# Mutating an antibody Fv against a Thalassotalea cell division inhibitor

Target, the cell division inhibitor from Thalassotalea: MNNLTTVSTTAKRPIHWLNVKSIQEVSQASLQYVDICKRHALDKKWVLLVNPEGEAIAALNDLPHLDKSKILKVNTTKTPVSFDNIKSALCKGNCSAVVLCNPCLKQQEIAELQKYARLGKTECVVLTNNKTIH

Starting Fv, with heavy (HC) and light (LC) chains each numbered sequentially: VH: QVQLVQSGAEVKKPGSSVKVSCKASGGDLSNGLFSWVRQAPGQGLEWMGGILPFLDIPNYAQKFQGRVTITADESTSTAYMELSSLRSEDTAVYYCARGIWQIQDKGFWGQGTLVTVSS VL: DIVMTQSPDSLAVSLGERATINCKSSQSLLLEYISPGMLAWYQQKPGQPPKLLIYWAKNRASGVPDRFSGSGSGTDFTLTISSLQAEDVAVYYCQQFGIDYWTFGQGTKVEIK

Predicted complex (target, then binder):
């Protein structure tokens, strides 16, 4: 860096738009949903939950100050959600976060999520009970 | 203020198709939840299906699966419902409606489109 | 699919008296959705589209008179008209409203006794 501004160093740090979390128990998933929703509580954009476990997301009903009207749930057993649908949700800018619960995605597809998340400035979180997602 | 304006009444023959439009004037279609609901004469409200445009995912009621197609055009703020293989029992008023998902939603409904299916 | 069942099918109430309409879902709306009751109530008069009265089980829509109230959660929901007025003669529908699909009750016709 030949630039004399100190701000340029902090501005060049990558923003992690994709977070992959290994979840073994419902209580771990509940903590993740609570954390994600709190992190985005002040955004006026959607928080989209794809195929969340019902017991795990019930913890959100116990948060009295959370604006639940910005949280969208899609159940993949009732509404088919393709990889192209996920890309659209990430890149269009309507969501501040998209949470994918145990998605059936190849490693290459998961890696692509970071590109689309960055384009839409949408945090993508993958929750999986699989210890290896590679 | 958002208004939902539907296309005009139609008279159709059995076996044909109808496509009803719903334009969201004064508002943005892309961040709304849209559904299509019909009401046959003297009957209750029957959900046909809906679309969440930013996901581009239509959902259809089981009864209409295979006969209904719901689409949205974000550039014109217009949603469409097409029903094929029409029968006389498809005679109804067809409504588009914006969902009541967010607490600030007011649940806007279109004026309704009468579709008459007769031989 | 979630089935919504209203009772009664019709109801005759004297002016100024209380009208109560019940709606029961075949599954708890809490378990399928994040909110305590993704349940709405509509009023429909002949030749008109339905008009939203209550959303999220208990929240009165803008411009709806105070005499309309909603209560309940889970599977059992109630619409109450505390003092029936002549203009309240209509058919009332409950609705579960999820992102996946909507389901309406069969309707309850309210008349002046």
């Amino acid at each position: 860096m030949n630039n004399l501004t100190t701000v340029s160093t902090t501005a060049k740090r990558p923003i992690h738009w994709l977070n992959v979390k290994s979840i073994q128990e419902v209580s771990q998933a509940s903590l993740q949903y609570v954390d994600i929703c709190k992190r985005h509580a002040l955004d006026k954009k959607w928080v989209l939950l794809v195929n969340p476990e019902g017991e795990a997301i019930a913890a959100l009903n116990d948060l009295p100050h959370l604006d639940k009207s910005k949280i969208l749930k899609v159940n993949t057993t009732k509404t088919p959600v393709s990889f192209d649908n996920i890309k659209s949700a990430l890149c269009k800018g309507n969501c501040s976060a998209v949470v994918l619960c145990n998605p059936c995605l190849k490693q290459q597809e998961i890696a692509e999520l970071q590109k689309y998340a960055r384009l839409g400035k949408t945090e993508c979180v993958v929750l999986t009970n699989n210890k290896t997602i590679h | 203020q958002v208004q939902l304006v539907q296309s005009g009444a139609e008279v159709k023959k059995p076996g044909s198709s109808v496509k009803v439009s719903c334009k969201a004037s004064g508002g943005d279609l892309s961040n709304g939840l849209f559904s299509w609901v019909r009401q046959a004469p003297g009957q209750g409200l029957e959900w046909m299906g809906g679309i969440l445009p930013f996901l581009d995912i239509p959902n259809y009621a089981q009864k209409f699966q295979g006969r209904v197609t719901i689409t949205a055009d974000e550039s014109t703020s217009t949603a469409y419902m097409e029903l094929s293989s029409l029968r006389s029992e498809d005679t109804a008023v067809y409504y588009c409606a914006r969902g009541i998902w967010q607490i600030q939603d007011k649940g806007f409904w279109g004026q309704g489109t009468l579709v008459t299916v007769s031989s | 699919d979630i089935v919504m069942t209203q009772s009664p099918d019709s109801l005759a109430v004297s002016l100024g008296e209380r009208a109560t309409i019940n709606c029961k879902s075949s599954q708890s709306l809490l378990l399928e959705y994040i909110s305590p009751g993704m349940l709405a109530w509509y009023q429909q008069k002949p030749g008109q589209p339905p008009k939203l009265l209550i959303y999220w089980a208990k929240n009165r829509a803008s411009g709806v008179p105070d005499r309309f109230s909603g209560s309940g959660s889970g599977t059992d929901f109630t619409l109450t008209i505390s003092s029936l007025q002549a203009e309240d003669v209509a058919v009332y529908y409950c609705q579960q409203f999820g992102i996946d699909y909507w389901t309406f009750g069969q309707g309850t016709k309210v008349e002046i006794k």

All structures here, and the binding outcomes drawn from them, are computed rather than measured.

## 1. LC I34T

LC I34, in CDR-L1, rests against target I57, L60 and I71. The predicted interface after LC I34T is plausibly as stable as before, so the starting design remains the template.

Threonine only grazes target K68, I71 and K73. A new hydrogen bond from HC S30 to target N94 may help offset the lost packing.

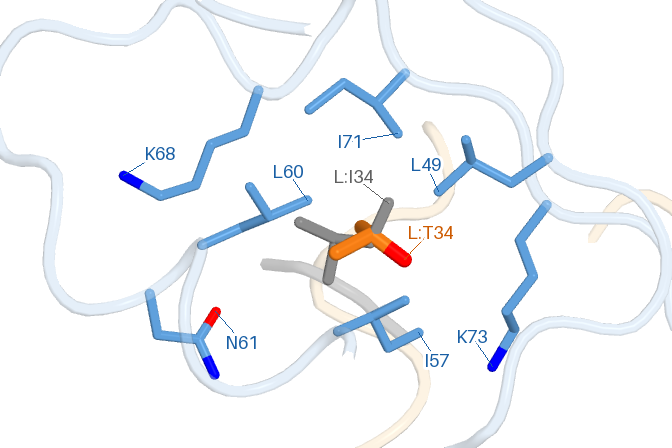
LC I34T (old side chain gray, new orange) with target I57, L60, K68, I71 and K73 (blue). Throughout, dashed lines are the polar contacts of just the one model drawn; the text counts only contacts that most of the models share.

## 2. HC P53V and LC E32D

HC P53 (CDR-H2) brushes target K92, and LC E32 (CDR-L1) has a backbone hydrogen bond with target K73. My guess from the model is that the pair strengthens binding. This mutant becomes the template.

Valine stays marginal at target K92, aspartate loses the bond to K73, and HC F54 loses its backbone bond to target S88. These contacts do not explain the gain, and neither mutation can be credited alone.

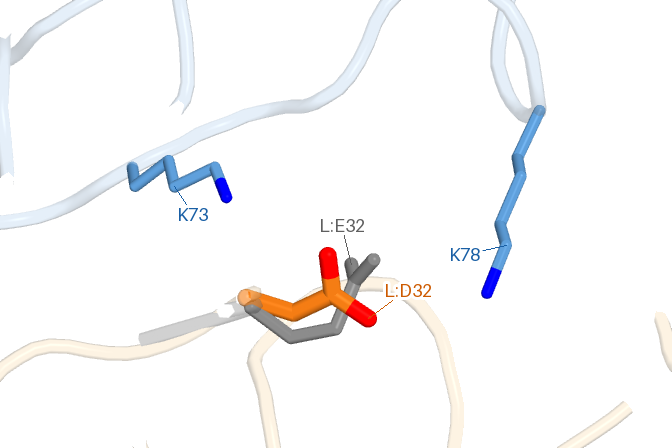
LC E32D with target K73 and K78.

## 3. HC F54W and LC I99L

HC F54 (CDR-H2) nestles among target W46, L72, N94 and C95, while LC I99 (CDR-L3) meets target L72. Per the model, the mutations probably lower affinity, and both are dropped.

Tryptophan keeps those neighbours and adds a backbone hydrogen bond with target K92; leucine adds target K73. The larger ring or the altered branching may fit less well despite the extra contacts.

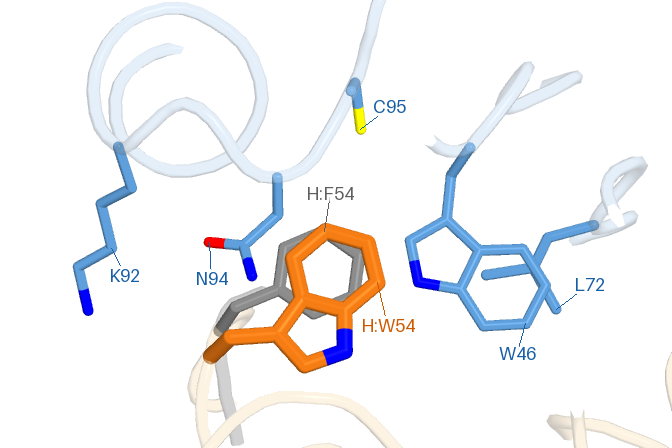
HC F54W with target W46, L72, K92, N94 and C95.

## 4. HC L52F and LC L30I

HC L52 (CDR-H2) leans on target L72; LC L30 (CDR-L1) has no consistent partner. Incorporating both mutations is predicted to leave affinity about the same, and the template stands.

Phenylalanine still meets target L72, but HC W101 no longer does, suggesting one hydrophobic contact displaces another. LC I30 gains a backbone hydrogen bond with target N61.

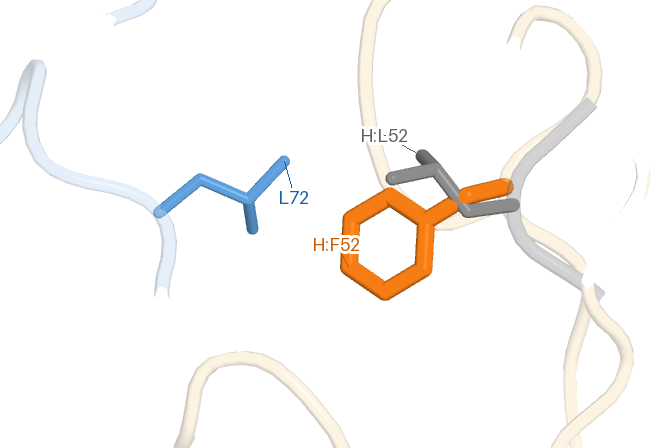
HC L52F with target L72.

## 5. HC N59A and LC D32F

HC N59 (CDR-H2) lies against target loop residue T79 and hydrogen-bonds to it, while LC D32 skims target K73. In this model, the pair appears to leave the Fv no better or worse at binding. Neither is kept.

Alanine loses the hydrogen bond. New backbone bonds, LC F32 with target K73 and HC F54 with target K92, may compensate.

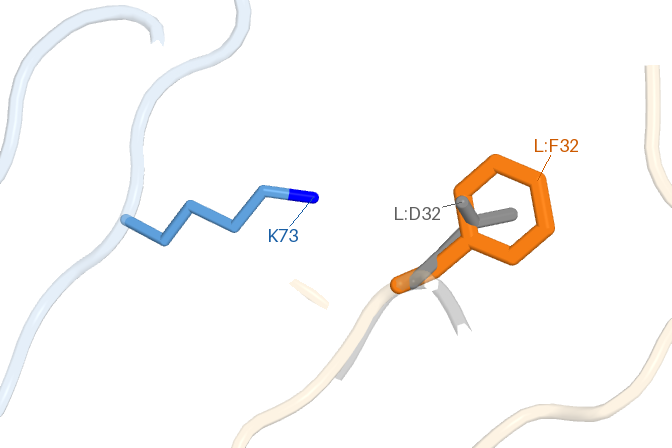
LC D32F with target K73.

## 6. HC L55M and HC Q102G

HC L55 (CDR-H2) contacts target L48 and A89 and has a backbone hydrogen bond with N85. HC Q102 (CDR-H3) lies against target W46. The modelled interface after these mutations is plausibly more stable, and both enter the template.

Methionine retains leucine's contacts and also packs against target N85. Glycine forms a backbone-to-backbone hydrogen bond with target S69, and HC I103 reaches target K45. Flexible methionine may follow the target helix better, and glycine may let CDR-H3 settle closer, but their contributions cannot be separated.

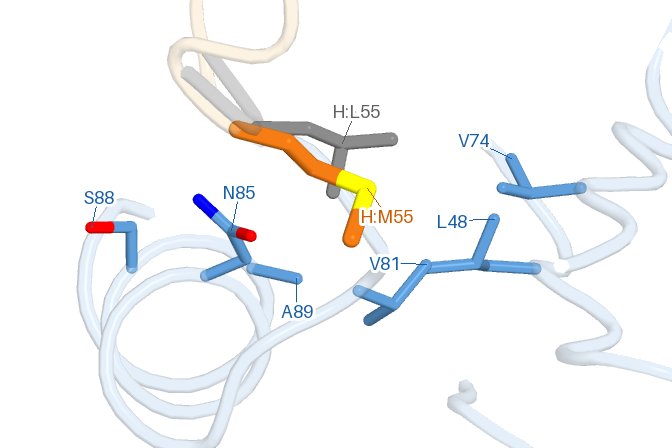
HC L55M with target L48, N85 and A89.

## 7. LC Y33V and LC I34Y

In CDR-L1, LC Y33 covers target G54, I57 and A58, with a backbone hydrogen bond to N61. LC I34 touches target I57, L60, I71 and K73. My guess from the prediction is that binding is essentially unchanged, so the template stays.

Valine takes over target I57, L60 and I71, while the new tyrosine contacts I71 and hydrogen-bonds to its backbone. The hydrophobic patch stays covered, which may make this an even trade.

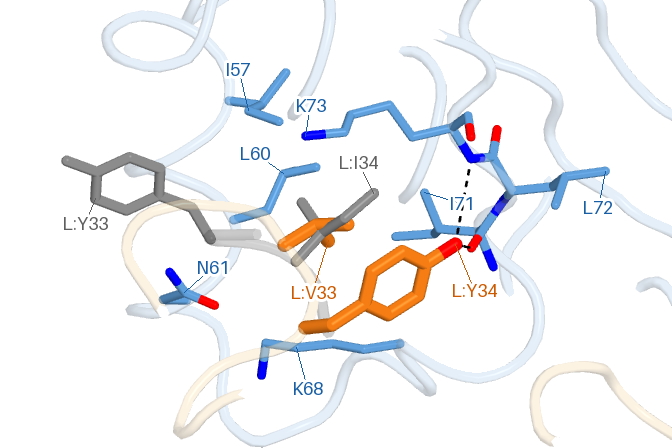
LC Y33V and I34Y with target I57, L60, N61 and I71.

## 8. HC S30P and HC F54E

HC S30 (CDR-H1) just reaches target N94. HC F54 sits among target W46, L72, A89, N94 and C95. Per the model, this pair probably lowers affinity sharply, and it is discarded.

The mutant cannot be placed reliably on the target, so its contacts are unknown. Putting a charge in a largely hydrophobic pocket is a likely cause, although proline may also distort CDR-H1.

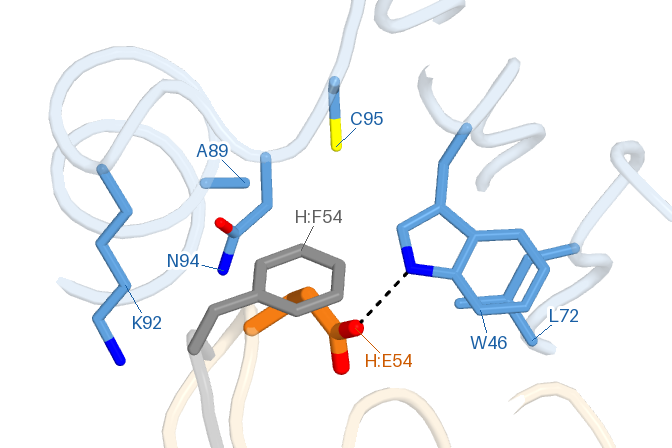
HC F54E with target W46, L72, A89, N94 and C95.

## 9. LC Y33I

The template's LC Y33 still lies over target G54, I57 and A58. Incorporating isoleucine is not expected to alter affinity appreciably, and tyrosine is retained.

Isoleucine meets target I57, L60 and K68, and HC S30 gains a hydrogen bond to target N94. One set of nonpolar contacts seems to substitute for another.

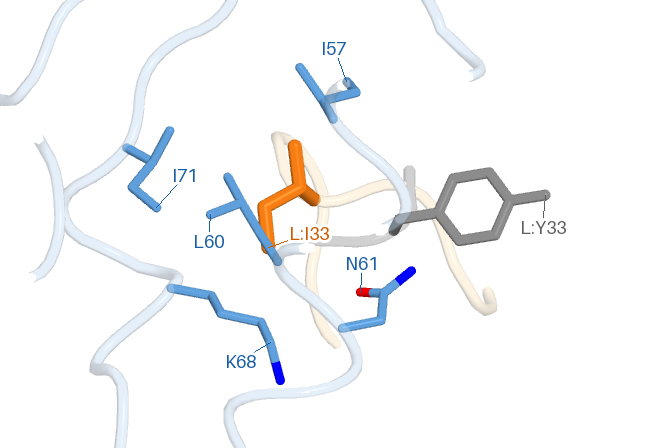
LC Y33I, with the old binder laid onto the new pose, beside target I57, L60 and K68.

## 10. HC I57L

HC I57 (CDR-H2) contacts target T79 and N85. In this model, HC I57L appears to leave the Fv better at binding, and it joins the template.

Leucine keeps target T79 and trades N85 for V74, while HC D56 gains a backbone hydrogen bond with target N85. Moving the side-chain branch outward probably suits the nonpolar V74 and lets the loop backbone engage the target helix.

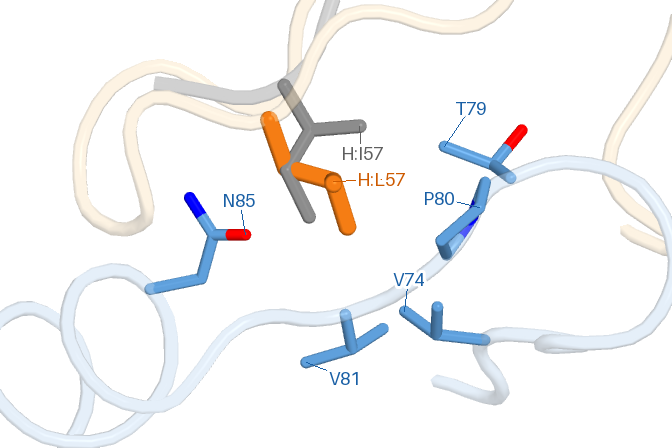
HC I57L with target V74, T79 and N85.

## 11. LC I34T

LC I34 now rests against target I57, L60, K68 and I71. The computed interface after LC I34T is plausibly as stable as before, and isoleucine stays.

Threonine only skirts target N61 and K68. LC Y33 moves onto target L60 and I71, apparently covering for its neighbour.

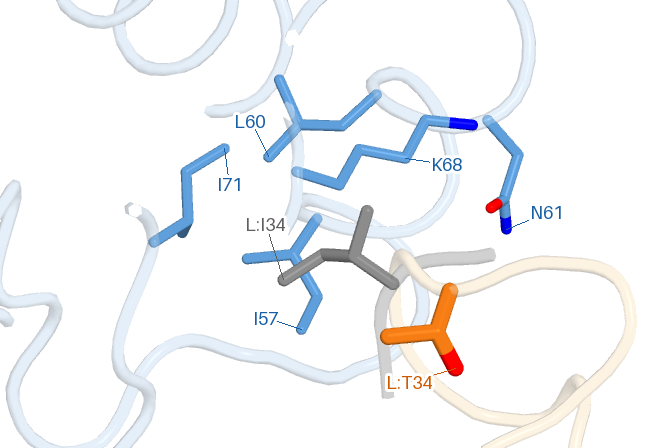
LC I34T with target I57, L60, N61, K68 and I71.

## 12. LC Y33I

In the current template, LC Y33 makes no persistent target contact. My guess is that LC Y33I leaves predicted binding about where it was, so it is not adopted.

Isoleucine touches target N61, and LC I99 picks up target V74. These additions may be too peripheral to matter.

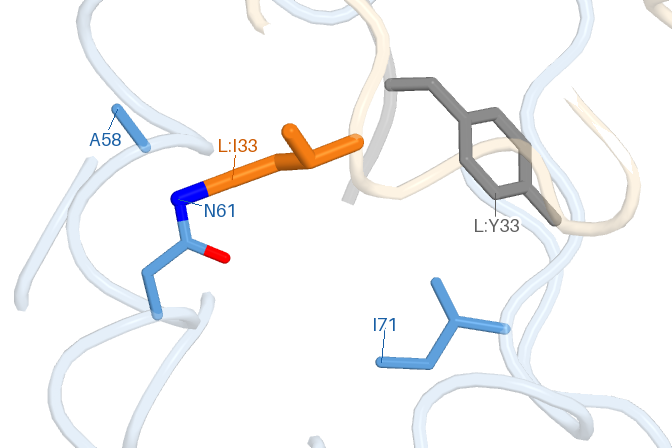
LC Y33I with target A58, N61 and I71.

## 13. HC W101D and HC I103R

In CDR-H3, HC W101 presses against target W46 and L72, and HC I103 against target K45. Incorporating both charges is predicted to have little effect on affinity. The template is unchanged.

Aspartate keeps only target W46. Arginine hydrogen-bonds to the backbone of target K44 and stretches along W46, S69 and K70, possibly making up for the lost ring.

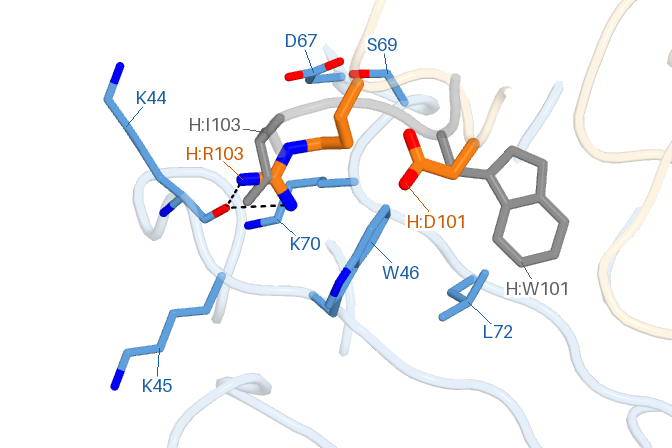
HC W101D and I103R with target K44, K45, W46, S69, K70 and L72.

## 14. HC L52I and LC Y33I

HC L52 now only brushes target L72 and V74, and LC Y33 has no regular partner. In this model, the mutant appears to bind no better or worse, and it is set aside.

HC I52 stays equally marginal, LC I33 grazes target K73, and LC I34 loses target L60. Both mutated positions probably contribute little in this pose.

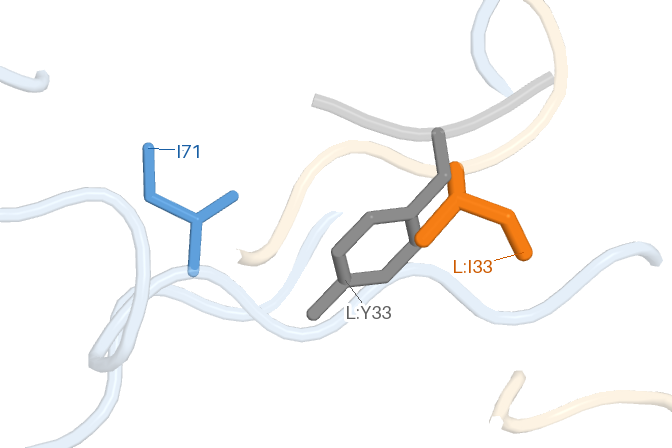
LC Y33I with target I71.

## The resulting design

The best design carries HC P53V, L55M, I57L and Q102G, plus LC E32D. It is predicted to bind far better than the starting Fv, and its interface is modelled with confidence.

Final sequence: VH: QVQLVQSGAEVKKPGSSVKVSCKASGGDLSNGLFSWVRQAPGQGLEWMGGILVFMDLPNYAQKFQGRVTITADESTSTAYMELSSLRSEDTAVYYCARGIWGIQDKGFWGQGTLVTVSS VL: DIVMTQSPDSLAVSLGERATINCKSSQSLLLDYISPGMLAWYQQKPGQPPKLLIYWAKNRASGVPDRFSGSGSGTDFTLTISSLQAEDVAVYYCQQFGIDYWTFGQGTKVEIK

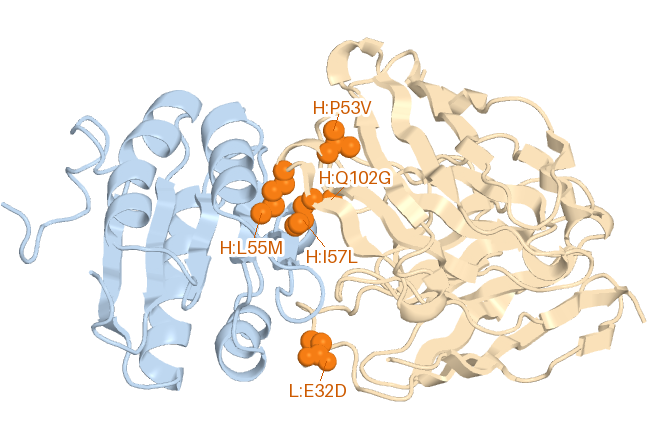
The whole final complex, target pale blue and binder pale orange, with side chains that differ from the start as orange spheres.

## What this target wants

The predictions favor a hydrophobic CDR-H2: phenylalanine at HC 54 against target W46, L72 and C95, methionine at HC 55 against target L48 and A89, and leucine at HC 57 against target V74 and T79. Only the leucine's benefit is isolated; methionine arrives together with HC G102, whose backbone pairs with target S69. Around this core, HC N31 hydrogen-bonds to target W46 and N94, and framework HC E74 forms a salt bridge with target K92.

CDR-L1 is more permissive. A nonpolar residue at LC 33 or 34 can cover target I57, L60 and I71, and none of the swaps tried there improves predicted binding. HC 101 and 103 tolerate charge, at least as an aspartate–arginine pair.

The predictions argue against charge or extra bulk at HC 54, though both warnings come from double mutants. They also give no reason to pursue contacts for their own sake, since several mutants add hydrogen bonds without any predicted gain.